The target was a bacterial toxin of the RelE/ParE family, from a type II toxin-antitoxin system.

Target sequence: MRTPTFTTRARRDLAEDHAYIEAENPLAADRFALDIFNKIESIAALGLSGVSRSGYGAGLRSIAYRERVIFFRVDENELTVLRVLHGHQDISANDFKQEEN

Starting nanobody, numbered sequentially rather than by an antibody scheme: EVQLLESGGGEVQPGGSLRLSCAASGFIIEVSLVSWYRQAPGKQREWVSTIMGKRPIEYAESVKGRFTISRDNAKNTLYLQMSSLRAEDTAVYYCAKFHLDSNPRNPDEVQYWGQGTLVTVKP

Structure prediction before any mutation:
Amino acid sequence: MRTPTFTTRARRDLAEDHAYIEAENPLAADRFALDIFNKIESIAALGLSGVSRSGYGAGLRSIAYRERVIFFRVDENELTVLRVLHGHQDISANDFKQEEN
Amino acid sequence: EVQLLESGGGEVQPGGSLRLSCAASGFIIEVSLVSWYRQAPGKQREWVSTIMGKRPIEYAESVKGRFTISRDNAKNTLYLQMSSLRAEDTAVYYCAKFHLDSNPRNPDEVQYWGQGTLVTVKP
Repeated sequence: MRTPTFTTRARRDLAEDHAYIEAENPLAADRFALDIFNKIESIAALGLSGVSRSGYGAGLRSIAYRERVIFFRVDENELTVLRVLHGHQDISANDFKQEEN
Repeated sequence: EVQLLESGGGEVQPGGSLRLSCAASGFIIEVSLVSWYRQAPGKQREWVSTIMGKRPIEYAESVKGRFTISRDNAKNTLYLQMSSLRAEDTAVYYCAKFHLDSNPRNPDEVQYWGQGTLVTVKP
């Protein structure tokens, strides 16, 4: 069973999305965040493969969920969430460069 | 409206134990960045511990091994189990809620504070 981890950029994506929703409806923001975290947990626990996105980076995979696209990479015992983006965003390899702090 | 209500404080002998609770309303604690802080007489508020989702739990060095943070998602309640209490643990204990992008070790970034509960460890 894999334990999901999050990059700094993925944590920022989630925080920005939550703050956007929270401005209109704080409890709705929390409910959506809970739903997304539960989905990420199930991806890790069930070993879901999603769609290969190697064109954006080696080993990169994605799963669409509730108008978001969850981008992740799977290493031996770890699933790393790299981005959580809106499904209508224009996406390029630059969106997956690692950031420090 | 967001509210944080601490309880469980009291007087205890050195080496004793207490369990603090923080009942939360107006937000869902399971997906929230929340901390315990404490303020000893004449001192600034000091970070104690933080819990967020399933991230590794963090503790201040002064309490590591003696305090355990936890939550009950069904009751929307944060807990601090304190054991091996010492005189230096005497303080008002607060729960604190942050925005998800905040530094939970920085008290200036707290979004909401509770009212606090007093813990007194007798000499």

The structures and binding effects described here may be plausible, but all were computed and none was measured.

## Mutant 1: position 53

Glutamine in place of Gly53, in the binder's CDR2 loop, was predicted to be damaging. The glycine had made no lasting contact with the target, and the mutant could not be placed reliably, so the contacts offered no explanation. The starting design remained the running best.

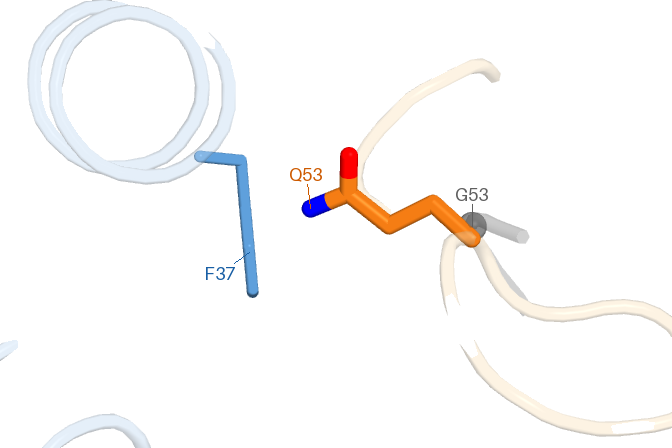
Glutamine (orange) in place of Gly53 (gray), overlaid on the earlier pose, with target Phe37 (blue). These views use one predicted model apiece and draw its polar contacts as dashes; the description keeps to bonds found in a majority of the models.

## Mutant 2: positions 52 and 55

Phenylalanine in place of Met52, with alanine in place of Arg55, was predicted to be tolerated without gain, and the pair was not kept. The ring preserved the methionine's packing against target Phe37 and also reached target Arg11, while alanine removed a positive charge near that arginine. Contacts elsewhere were both gained and lost, so the effects may have cancelled.

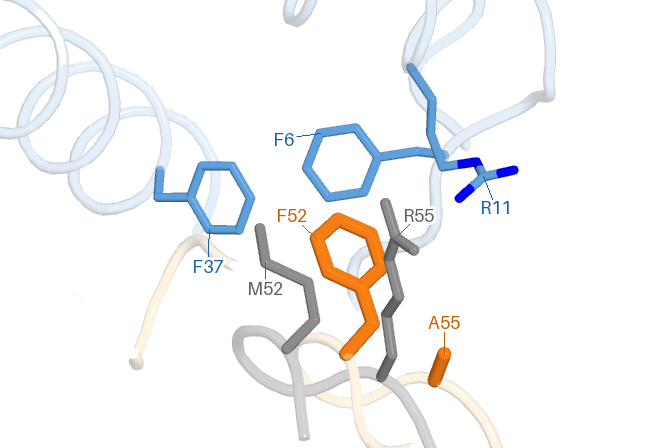
Phenylalanine in place of Met52 and alanine in place of Arg55, with target Phe6, Arg11 and Phe37.

## Mutant 3: positions 28 and 30

With valine in place of Ile28 and arginine in place of Glu30, both in CDR1, the nanobody was predicted to bind more weakly. Ile28 had rested against target Asp30 and Arg31, hydrogen-bonding to the aspartate through its backbone, and binder Glu30 had lain against target Leu34. No dependable pose emerged, and neither mutation could be blamed individually.

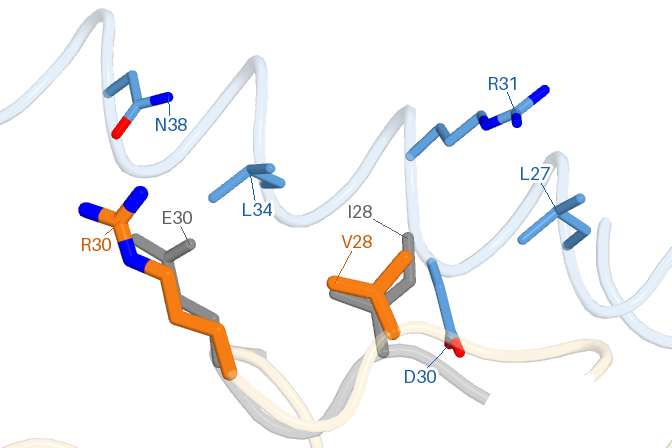
Valine in place of Ile28 and arginine in place of Glu30, with target Asp30, Arg31 and Leu34.

## Mutant 4: position 52

Glutamate in place of Met52 was expected to reduce affinity. Methionine had packed against target Phe37, whereas the mutant's placement was uncertain. Trading a nonpolar contact for a charge may have left this version of CDR2 with too little to hold it on the target.

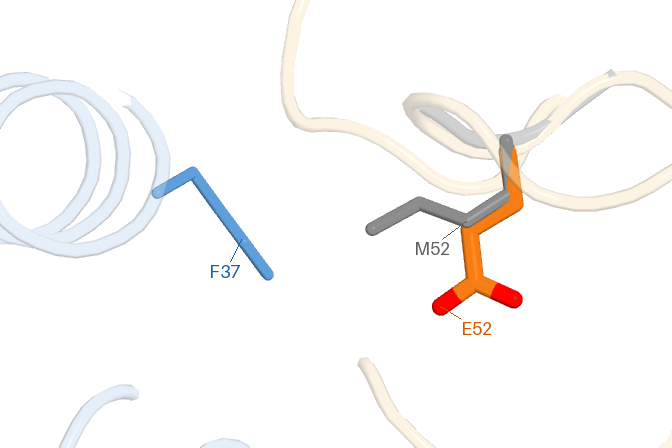
Glutamate in place of Met52, overlaid on the earlier pose, with target Phe37.

## Mutant 5: positions 26 and 27

Lysine in place of Gly26, combined with glutamine in place of Phe27, was computed to be unfavorable. Both original residues had only grazed target Leu27, with the phenylalanine also brushing target Asp30, and the mutant had no trustworthy pose. A changed CDR1 shape was one possible cause, since an aromatic residue here often supports the loop.

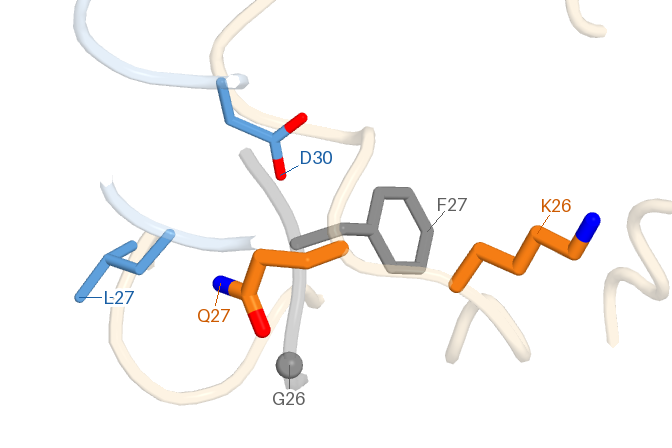
Lysine in place of Gly26 and glutamine in place of Phe27, with target Leu27 and Asp30.

## Mutant 6: position 28

The mutant with phenylalanine in place of Ile28 was predicted to bind more weakly. The larger ring may have fitted poorly where isoleucine had met Asp30 and Arg31 on the target helix, although there was no reliable pose to confirm this.

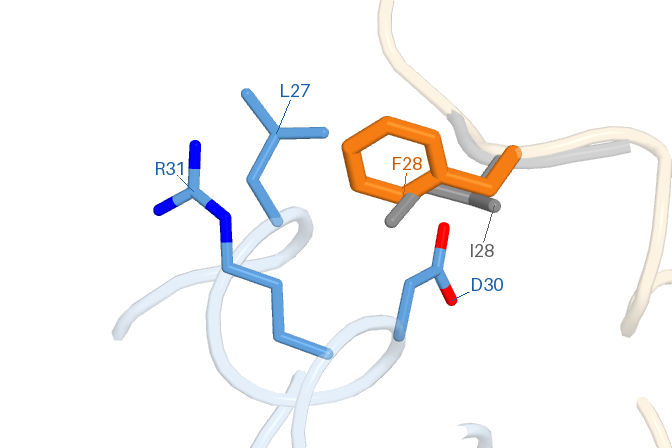
Phenylalanine in place of Ile28, overlaid on the earlier pose, with target Leu27, Asp30 and Arg31.

## Mutant 7: positions 26 and 30

Proline in place of Gly26 and aspartate in place of Glu30 were together predicted to be damaging. Proline could have constrained the backbone near target Leu27, and the shorter aspartate could have fallen short of target Leu34. With the complex modelled only uncertainly, both remained guesses.

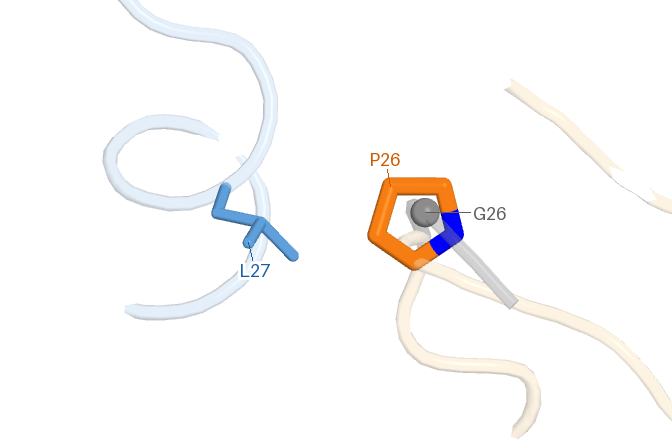
Proline in place of Gly26, overlaid on the earlier pose, with target Leu27.

## Mutant 8: positions 52 and 54

Glutamate in place of Met52, with phenylalanine in place of Lys54, was expected to enhance affinity, and this mutant became the running best. Lysine had lain against target Glu41, whereas the ring settled among target Phe6, Arg11, Leu14 and Phe37. Glu52 gave up the methionine's contact with Phe37 and found no steady partner.

Because the glutamate alone had been computed to be unfavorable in mutant 4, the gain pointed to Phe54, probably through burial of a largely hydrophobic patch on the target.

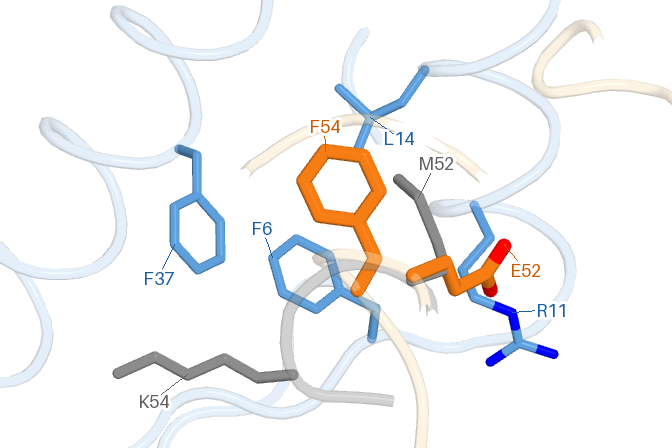
Phenylalanine in place of Lys54 and glutamate in place of Met52, with the old binder overlaid on the new pose beside target Phe6, Arg11, Leu14 and Phe37.

## Mutant 9: position 99

In CDR3, lysine in place of His99 was computed to be unfavorable. Histidine had hydrogen-bonded to target Glu22, and lysine made no persistent contact despite its complementary charge. The geometry of the hydrogen-bond donor seemed to matter more than charge alone.

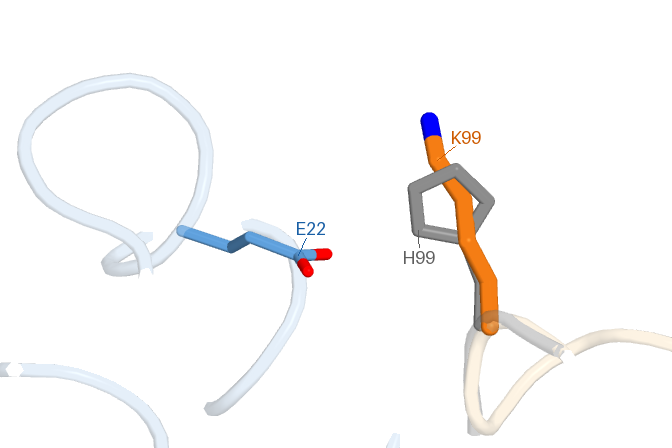
Lysine in place of His99, with target Glu22.

## Mutant 10: positions 26 and 53

With serine in place of Gly26 and glutamine in place of Gly53, the nanobody was predicted to bind far more tightly, and both mutations joined the running best. Ser26 had no steady target contact. Gln53 packed against target Phe37, which glycine had only skimmed, and hydrogen-bonded to target Glu41. Binder Glu52 also gained a salt bridge to target Arg11, and binder Val31 reached Phe37, although Ile28 and Phe54 of the binder shed some packing.

The contacts suggested a role for glutamine, but its effect was not separated from serine's. Its opposite outcome in mutant 1 suggested that its value depended on the surrounding residues.

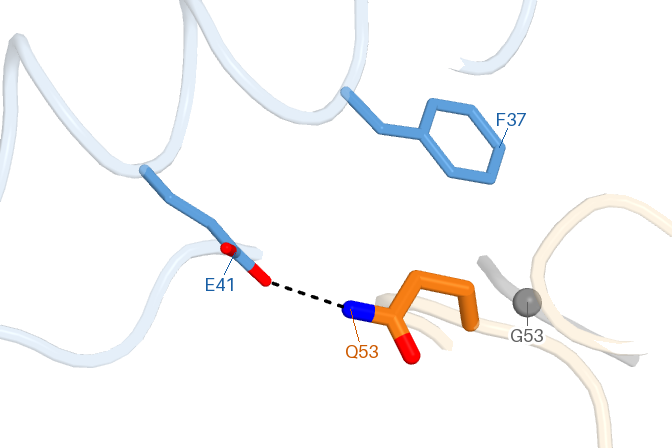
Glutamine in place of Gly53, with target Phe37 and Glu41.

## Mutant 11: position 100

Histidine in place of Leu100 was predicted to be severely damaging. Both side chains packed against target Ala15 and His18, but the hydrogen bond from this position's backbone to target Arg11 disappeared, as did one from binder Arg55 to the backbone of target Phe6. A polar ring may have suited this helical surface less well than leucine and shifted the binder.

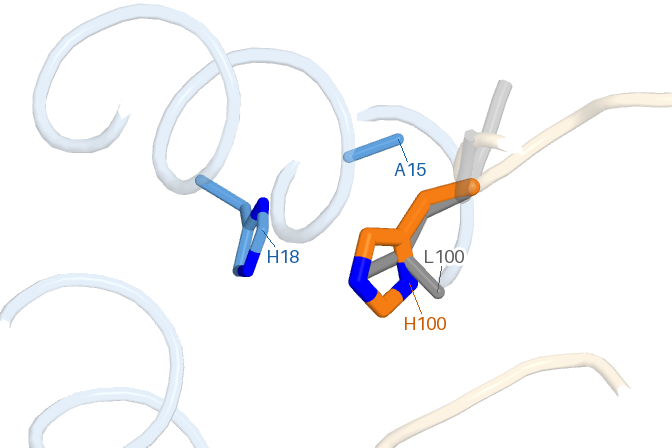
Histidine in place of Leu100, with target Ala15 and His18.

## Mutant 12: positions 31 and 54

Alanine in place of Val31, together with valine in place of Phe54, was expected to reduce affinity. Val31 had covered target Asp30, Ala33, Leu34 and Phe37, of which alanine kept only Asp30. In the running best, Phe54 lay against target Pro4, Thr5, Phe6, Phe37, Ile40 and Glu41, with a backbone-to-backbone hydrogen bond to Phe6. Its replacement met only target Phe6, Arg11 and Phe37.

The binder's Glu52 salt bridge and Gln53 hydrogen bond also vanished. Either smaller side chain, or both, probably left the interface underfilled.

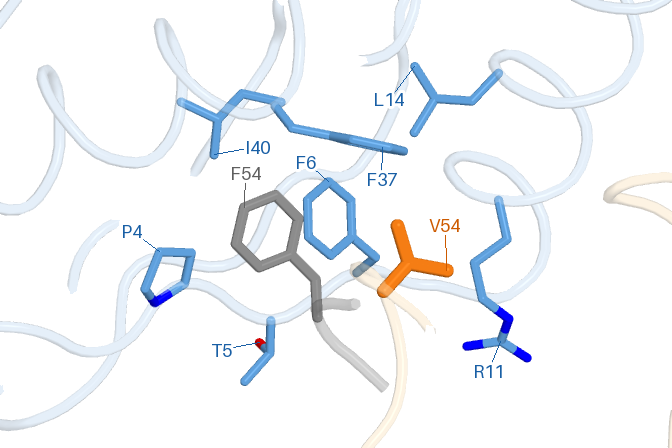
Valine in place of Phe54, with target Pro4, Thr5, Phe6, Arg11, Leu14, Phe37 and Ile40.

## Mutant 13: positions 33 and 102

The pairing of glycine in place of Leu33 with tyrosine in place of Ser102 was computed to be unfavorable. Each original residue had lightly touched target Arg11, and neither replacement held a contact. Elsewhere, binder His99 gained contacts with target Ala15 and His18, while binder Glu52, Arg55 and Leu100 lost some of theirs. The cost was probably indirect and could not be assigned to one mutation.

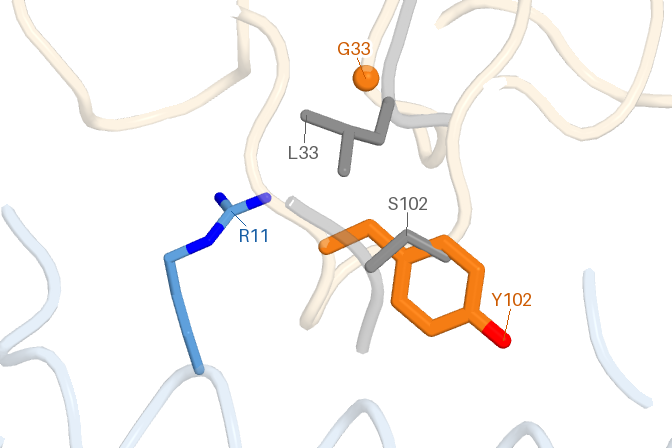
Glycine in place of Leu33 and tyrosine in place of Ser102, with target Arg11.

## Mutant 14: position 101

Glycine in place of Asp101 was predicted to be advantageous and was carried into the running best. Both residues made only glancing contact with target Arg11 and Ala15, and binder Leu100 lost its backbone hydrogen bond to Arg11, so the contacts did not explain the gain. Glycine may have let CDR3 adopt a less strained shape.

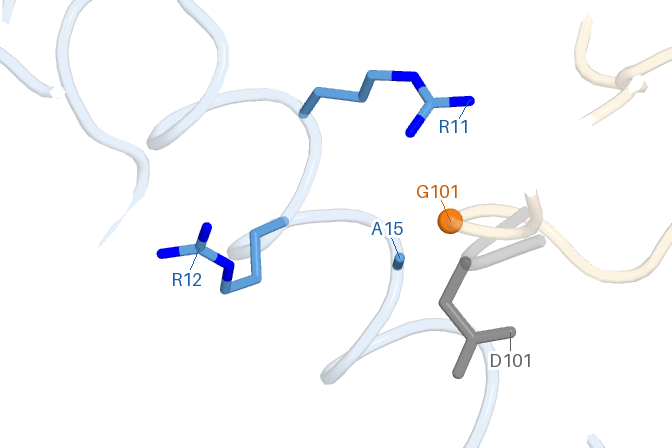
Glycine in place of Asp101, with target Arg11, Arg12 and Ala15.

## Mutant 15: position 54

Tyrosine in place of Phe54 was expected to reduce affinity sharply. It kept the packing against target Pro4, Phe6 and Phe37 and formed hydrogen bonds to target Glu41 and, through its backbone, Arg11. However, it lost target Thr5, Ile40 and the backbone pairing with Phe6, while binder Gln53 lost its hold on Phe37 and Glu41. Accommodating the added hydroxyl apparently displaced both the ring and its neighbor.

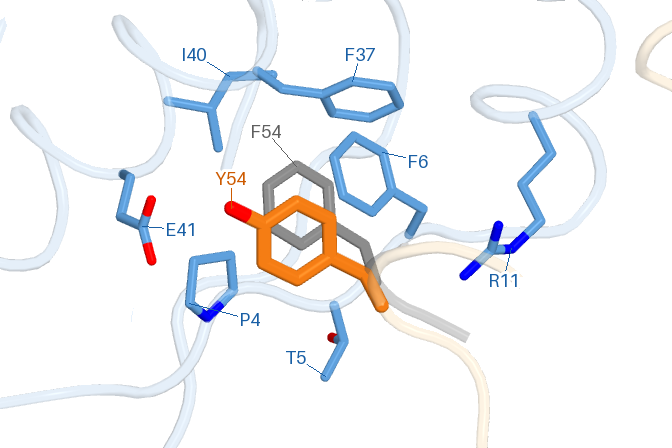
Tyrosine in place of Phe54, with target Pro4, Thr5, Phe6, Arg11, Phe37, Ile40 and Glu41.

## Mutant 16: position 52

With valine in place of Glu52, the nanobody was predicted to bind far more weakly. Glutamate had packed against target Arg11 and formed a salt bridge with it, whereas the short, uncharged valine found no stable partner. The backbone hydrogen bond from binder Ser102 to Arg11 went too. Glutamate, unhelpful in the starting design, thus seemed to help position this arginine once the surrounding loop had changed.

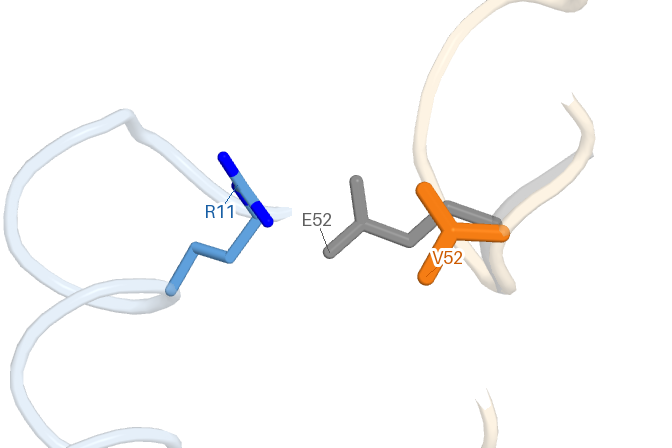
Valine in place of Glu52, with target Arg11.

## The final design

Mutant 14 was the best overall, with a confidently modelled interface, and was predicted to bind far more tightly than the starting nanobody. It carried serine in place of Gly26, glutamate in place of Met52, glutamine in place of Gly53, phenylalanine in place of Lys54 and glycine in place of Asp101.

Final sequence: EVQLLESGGGEVQPGGSLRLSCAASSFIIEVSLVSWYRQAPGKQREWVSTIEQFRPIEYAESVKGRFTISRDNAKNTLYLQMSSLRAEDTAVYYCAKFHLGSNPRNPDEVQYWGQGTLVTVKP

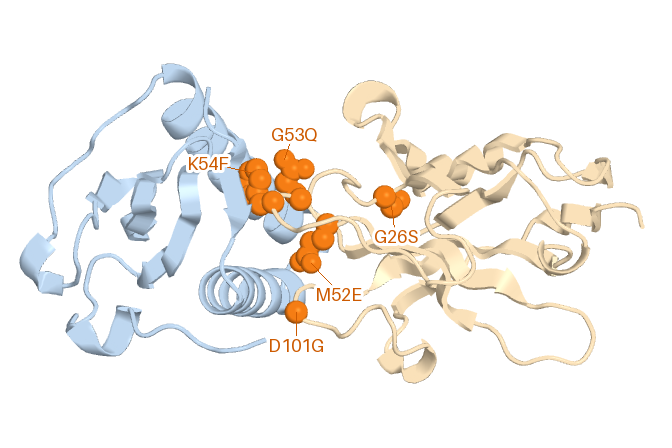
The final complex, with the target in pale blue, the binder in pale orange and the side chains that differ from the start as orange spheres.

## What the predictions favored

In CDR2, the predictions favored phenylalanine at binder position 54, spanning the target strand around Phe6 and the helix bearing Phe37 and Ile40. With that ring present, they favored glutamate at 52 to pair with target Arg11 and glutamine at 53 to hydrogen-bond to target Glu41.

In CDR1, the preferred designs kept aliphatic Ile28 and Val31 against the target helix from Asp30 to Phe37. In CDR3, they had histidine at 99 for target Glu22, nonpolar leucine at 100 for target Ala15 and His18, and glycine at 101.

The predictions argued against a bulky ring at binder position 28, lysine at 99, a polar ring at 100, a hydroxyl on the ring at 54, and shrinking 31 and 54 together. They also disfavored introducing the binder's Glu52 or Gln53 alone, or giving up the acid at 52 once its salt bridge had formed.